The target was a sensor histidine kinase from Gammaproteobacteria.

Target sequence, possibly a single domain: REDDNIDLTQALKNLTEGVPGLDIHLELPPRFGVDDPKRAQVLLRCAQEIITNTVRHAGARNLWLRFERSADRQMIVHARDDGHGATQVRQGNGLTGMRERLAQFGGRLDIHTGKGRGFALDASLPLESRA

Starting minibinder: MSLSEEIRELFREFLEYIRENVEDDELFESLFSKLLEFMALDPLDEETLERFMSVLSPEERKIFEEFLRERR

Co-folded model of the target and the binder:
């Protein structure tokens, strides 16, 4: 019995609605879906860690979270908040773990911030391994 | 209000409690992220709540129990 089966679209909607003190604007591509359960879990974990960091460290009221499918068969995650930003990126266990999970599939994580420009994150996750 | 909606509201209230009361960054990250993981599920039921409690560390469980006591 699949008690923990996750519909990624619904899970992201549940995750992004009702976070206290933060309005999350979720944008999904037209045919959003990932057949590999492990990759789907990585994307969900990325969203969870992004939200956690935004709530803890950004002082933001808004988070824009967008998923897009690239021509190179990657899922791209764009996250940006309207917080104060930082002169330095805070590297907690969650961000380190996210980088490691993405790297297991050949993915990448870029984090950008600037004073008064908020916090921005771009993650890529290859949707298939090269044979 | 359905049971699922009640548990989801409980979880939202606990998110706010964690945000207001947990000072340690590692503890905050661990507890907040665990709660978000369970909030992603649908529907939420008593089994979900039991599983959430089962993955909490002793320190995290103490925080949740304090929250419940204050909530009445």

All structures and effects on binding were computational predictions, and none was measured.

## Round 1: V22Q/D25W

V22Q/D25W replaced two binder residues that held target R56, V22 through a backbone hydrogen bond from a loop and D25 through a salt bridge from helix 2. Predicted binding was reduced. W25 lay against R56 but could not pair with its charge, and Q22 made no stable contact, suggesting that R56 needed polar partners.

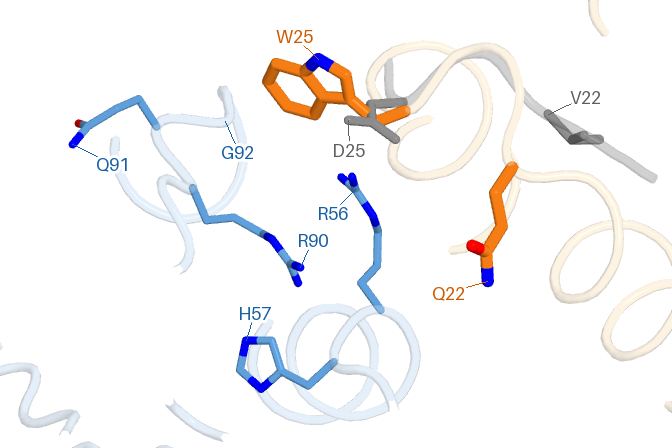
V22Q/D25W is shown near target R56 and H57, with old side chains gray, new ones orange and target residues blue. Throughout, dashed lines are the polar contacts of just the one model drawn; the text goes by what most predictions agree on, which may be fewer bonds.

## Round 2: R51L

In helix 3, R51L replaced an arginine that formed a salt bridge with target D4. The variant was a poorer predicted binder. L51 had no lasting contact, and the missing charge pair was the likely cause.

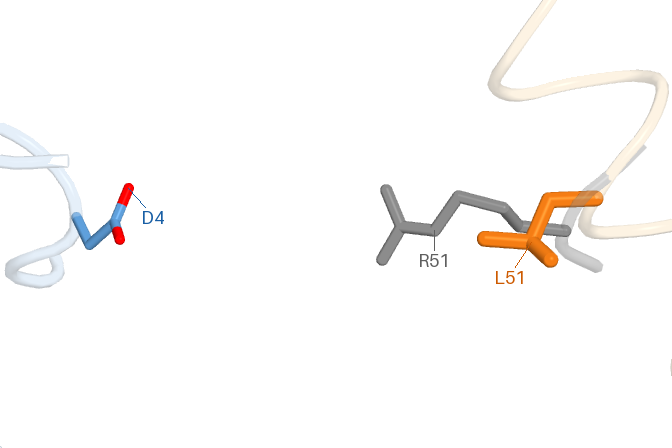
R51L is shown beside target D4.

## Round 3: R19I

R19I changed a helix 1 residue that rested against target V55. Predicted binding was essentially unchanged, and the mutation was not kept. I19 also reached V55, apparently standing in for the nonpolar stem of arginine.

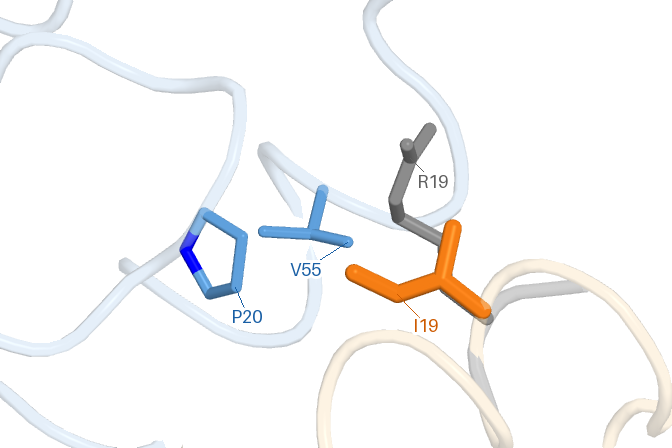
R19I appears with target P20 and V55.

## Round 4: S33R/L44F

S33R/L44F altered a helix 2 serine hydrogen-bonded to target T52 and a loop leucine without stable target contacts. The pair was predicted to diminish binding. R33 exchanged the hydrogen bond for a salt bridge to target E49, possibly a poor trade, while F44 remained unengaged. Neither mutation was tested alone.

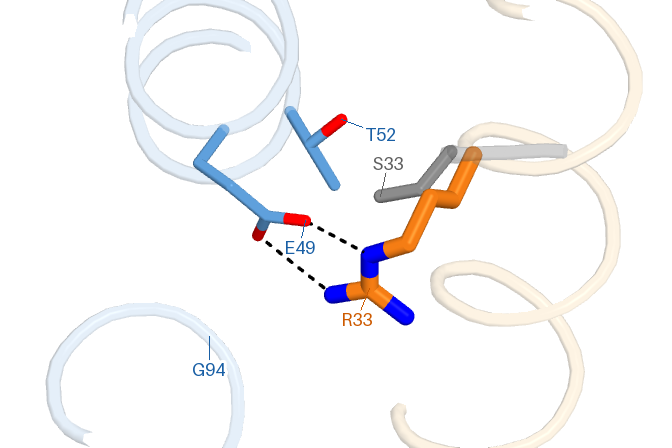
S33R is drawn with target E49, T52 and G94.

## Round 5: R8K/E26R

R8K/E26R replaced R8, which leaned on target N14 from helix 1, and E26, which had no regular partner from helix 2. Predicted binding was greatly reduced. K8 did not hold N14, R26 only grazed target N93, and contacts with target G18, T52 and L44 were lost elsewhere. Lysine's charge may have been no substitute for arginine's longer reach.

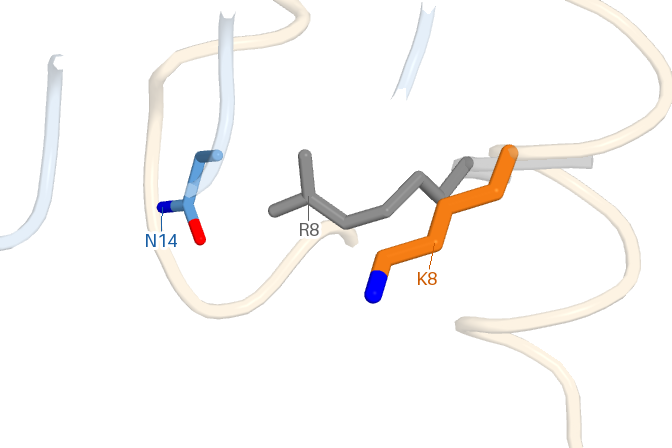
R8K is shown next to target N14.

## Round 6: R8F/R51Q

R8F/R51Q removed the arginines that met target N14 and D4. The result was a much poorer predicted binder. F8 touched target G18 instead of N14, and Q51 did not engage D4. Both losses plausibly contributed.

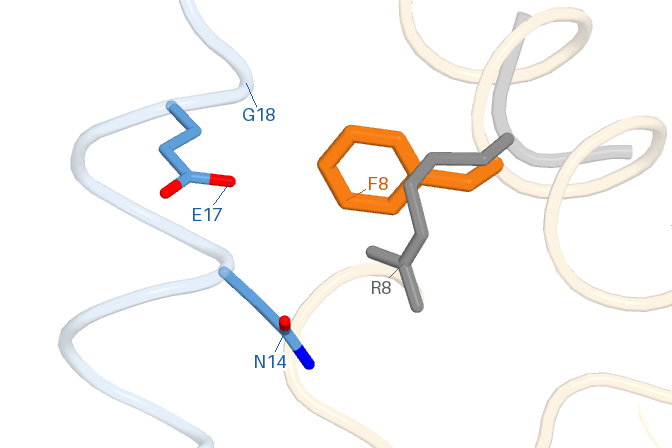
R8F appears with target N14, E17 and G18.

## Round 7: E26P/R51N

E26P/R51N changed the unengaged E26 and the binder's partner for target D4. Predicted binding fell. Neither new residue made a stable contact. As with leucine and glutamine at position 51, the lost salt bridge offered an explanation, although proline may also have affected helix 2.

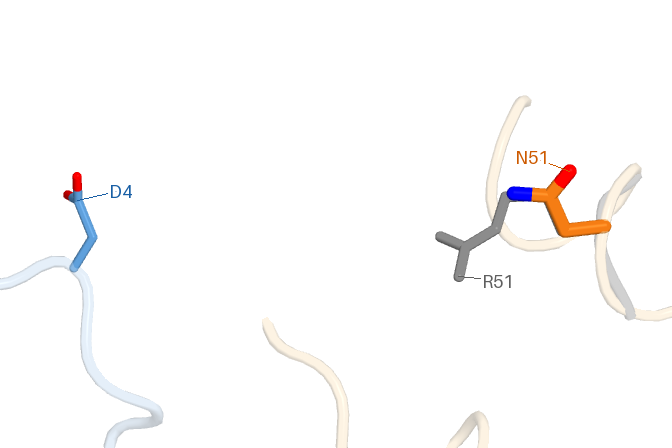
R51N is drawn beside target D4.

## Round 8: F32Q

F32Q replaced a helix 2 aromatic ring that covered target T52 and V55. It was predicted to diminish binding sharply. The binder could no longer be placed reliably on the target, suggesting that this nonpolar contact was an anchor that a polar amide could not provide.

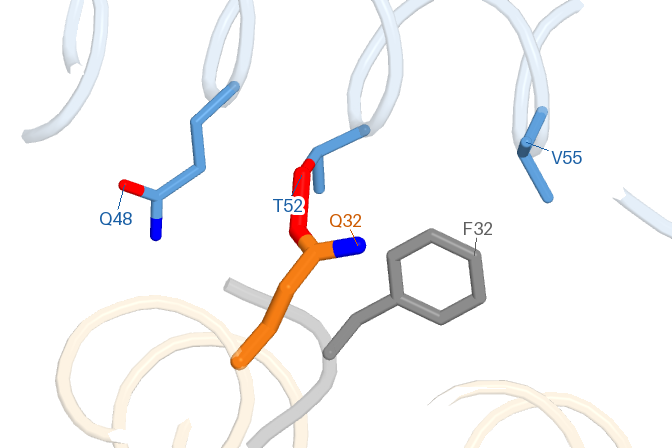
F32Q is shown with target Q48, T52 and V55.

## Round 9: L15K

L15K put lysine in helix 1 where leucine had rested on target P20. Predicted binding was far weaker, and no dependable bound arrangement emerged. A charged group was probably ill suited to the nonpolar proline ring.

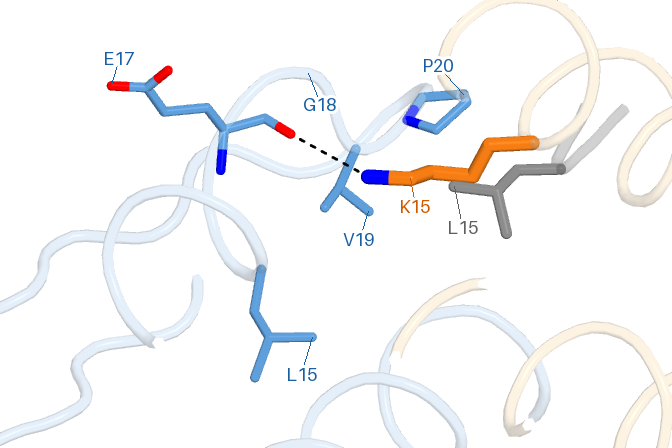
Binder mutation L15K appears near target G18, V19 and P20.

## Round 10: F28G/A40S

F28G/A40S changed two helix 2 residues: F28 lay against target R56, while A40 touched target A11 and L44 and made a backbone hydrogen bond to target N14. The variant was a poorer predicted binder. G28 scarcely reached R56, and S40 retained only the L44 contact. Reduced packing at either site, or glycine's tendency to loosen helices, could have been responsible.

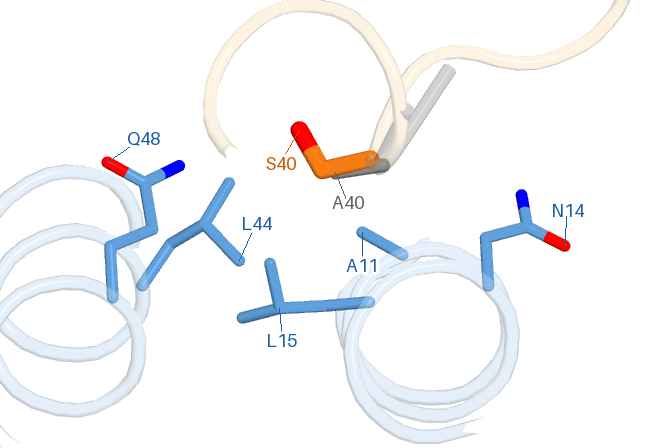
A40S is drawn among target A11, N14 and L44.

## Round 11: R8S/L36F

R8S/L36F shortened the side chain at target N14 and enlarged a helix 2 residue nestled among target L15, Q48 and I51. Predicted binding dropped steeply, and the binder's placement became uncertain. Phenylalanine may have crowded its site, but the loss of R8 could also have explained the result.

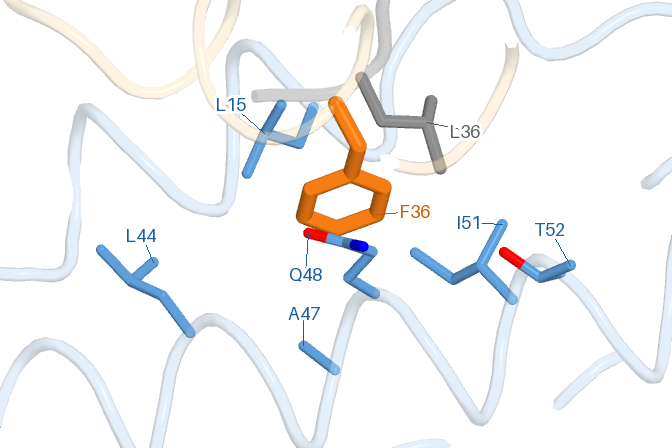
L36F is shown with target L15, Q48 and I51.

## Round 12: E16K/E29F

E16K/E29F replaced a helix 1 glutamate touching target P20 and a helix 2 glutamate near the like-charged target E49. Predicted binding was reduced, so the starting sequence remained the working design. K16 still touched P20, and F29 spread across target T52, V55 and R56. The loss of binder S33's hydrogen bond was not a clear explanation, since round 3 had tolerated it.

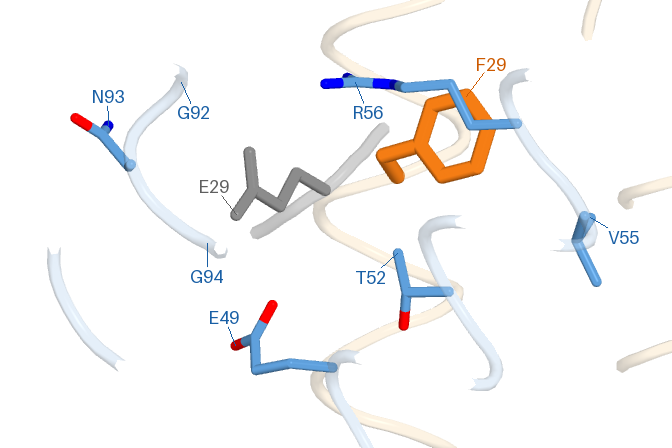
E29F appears with target E49, T52, V55 and R56.

## Round 13: S33N

S33N exchanged the serine hydrogen-bonded to target T52 for asparagine. This mutation was predicted to boost binding and entered the working design. N33 hydrogen-bonded to both target E49 and T52 and also sat against T52. Its short amide probably bridged two polar partners where serine had reached one.

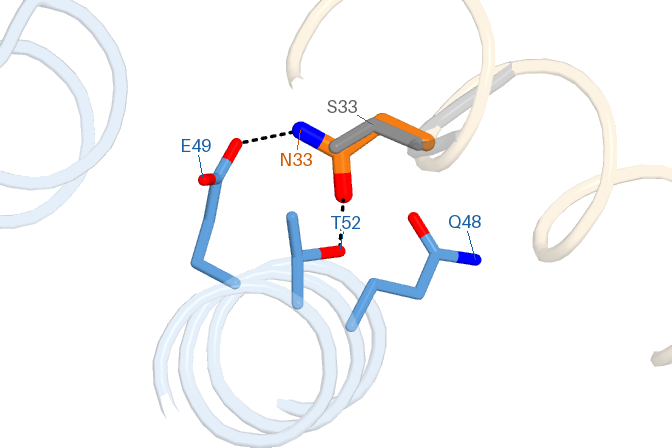
S33N is drawn with target Q48, E49 and T52.

## Round 14: E26Y/E29D

E26Y/E29D altered two glutamates that lightly brushed target N93, with E29 also skimming target T52 and G94. The variant was a poorer predicted binder than the working design. Y26 remained marginal. D29 formed a salt bridge with target R56, but binder V22 and E23 lost their backbone hydrogen bonds to it, suggesting competition for that arginine.

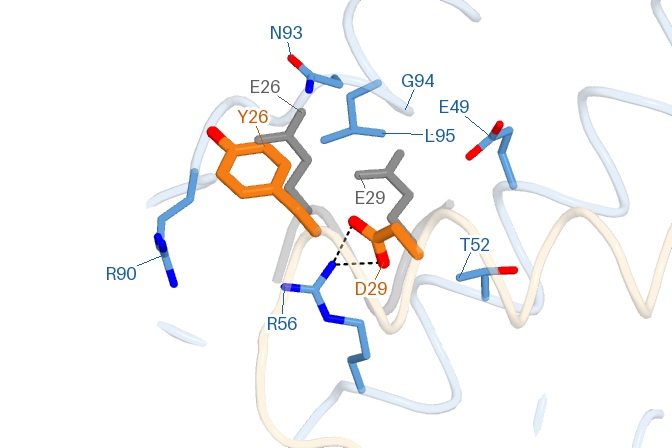
E26Y/E29D is shown near target T52, R56 and N93.

## Round 15: E16Q/R19I

E16Q/R19I removed two charges from helix 1. E16 had rested on target P20, while R19 had hydrogen-bonded to the P20 backbone and touched target V55. Predicted binding improved, and both mutations were carried forward. Q16 stayed on P20, and I19 contacted both P20 and V55. Uncharged residues may have suited this nonpolar patch, but R19I alone had been neutral in the starting design, and E16Q was never isolated.

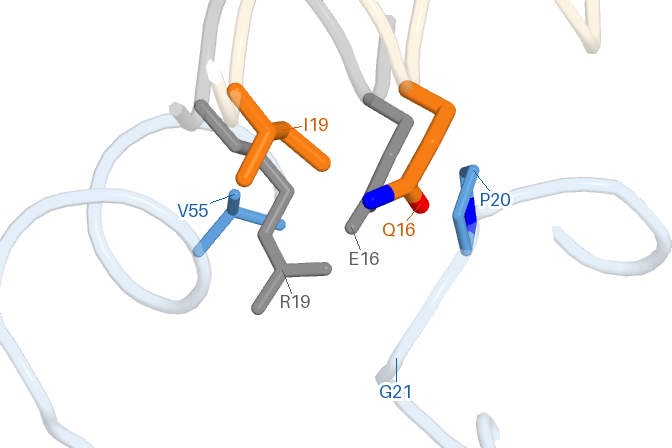
E16Q/R19I appears with target P20, G21 and V55.

## Round 16: D42N

D42N neutralized a loop residue in glancing contact with target Q10 and N14. Predicted binding was about the same, and the working design kept D42. N42 only brushed N14, consistent with a peripheral role. Binder N33 lost its hydrogen bond to target E49 without evident cost.

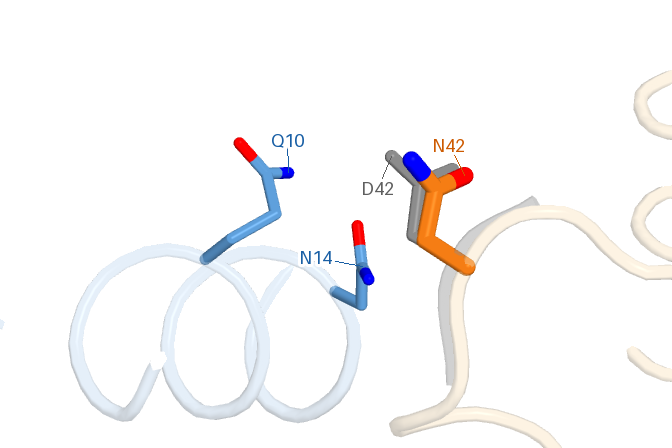
D42N is drawn beside target Q10 and N14.

## Round 17: R8Q

R8Q replaced the arginine lying against target N14. Alone, it was predicted to diminish binding greatly. Q8 made no stable contact, and binder R12 and A40 lost touch with target G18 and A11, respectively. Arginine may have helped seat this side of the interface, consistent with the large declines in every variant lacking it.

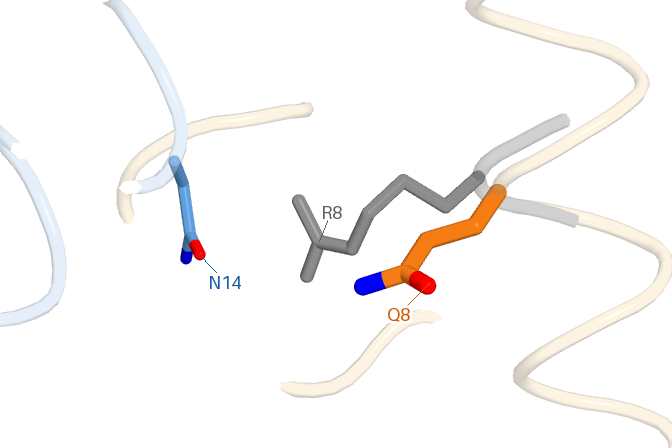
R8Q is shown with target N14.

## Round 18: L15M/P43D

L15M/P43D changed the leucine on target P20 and a loop proline with no stable target contact. This was a better predicted binder and became the working design. M15 maintained the P20 contact, D43 remained unengaged, and binder E29 settled against target T52. Unlike lysine, methionine offered flexibility without charge, which may have improved the fit, but an indirect effect of D43 could not be excluded.

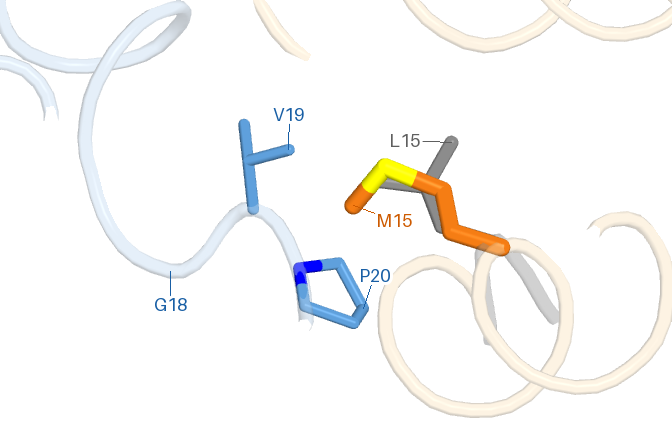
Binder mutation L15M appears near target G18, V19 and P20.

## Round 19: M39A

M39A trimmed a helix 2 side chain that only skimmed target N14, L15 and E17. Predicted binding was effectively unchanged, and M39 was retained. A39 kept a faint contact with N14, suggesting that the longer side chain contributed little.

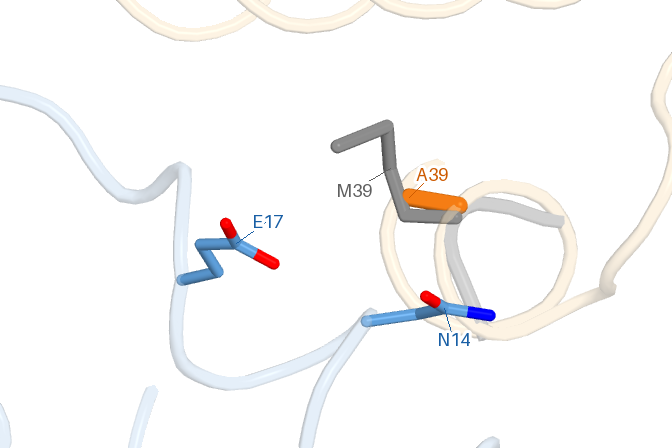
M39A is drawn with target N14 and E17.

## Final design

The best design carried L15M/E16Q/R19I/S33N/P43D and was a far better predicted binder than the start, with a confidently modelled interface.

Final sequence: MSLSEEIRELFREFMQYIIENVEDDELFESLFNKLLEFMALDDLDEETLERFMSVLSPEERKIFEEFLRERR

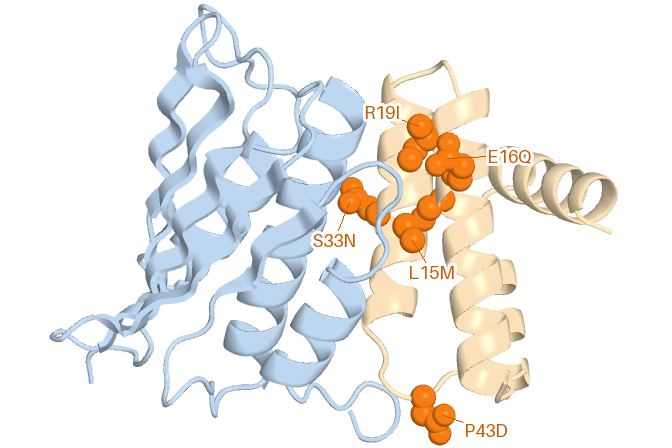
The final complex is shown with the target pale blue, the binder pale orange and side chains that differ from the start as orange spheres.

## What the predictions favored

The predictions favored nonpolar coverage of target P20 and V55 by binder M15, I19 and F32, with neutral Q16 alongside. Binder L36 and the small A40 covered the patch formed by target L15, L44, Q48 and I51, although each was changed only in a pair. Among polar contacts, they favored asparagine at binder position 33 for target T52. Target R56 was best served by the binder's acidic D25, aromatic F28 and backbone at positions 22 and 23. Arginine was preferred at binder positions 8 and 51, although neither kept a stable contact in the final model.

The clearest changes to avoid were lysine at binder position 15, a polar replacement for F32, and loss of R8 or R51. New salt bridges or aromatic contacts did not improve predicted binding in the variants that gave up existing hydrogen bonds to target T52 or R56.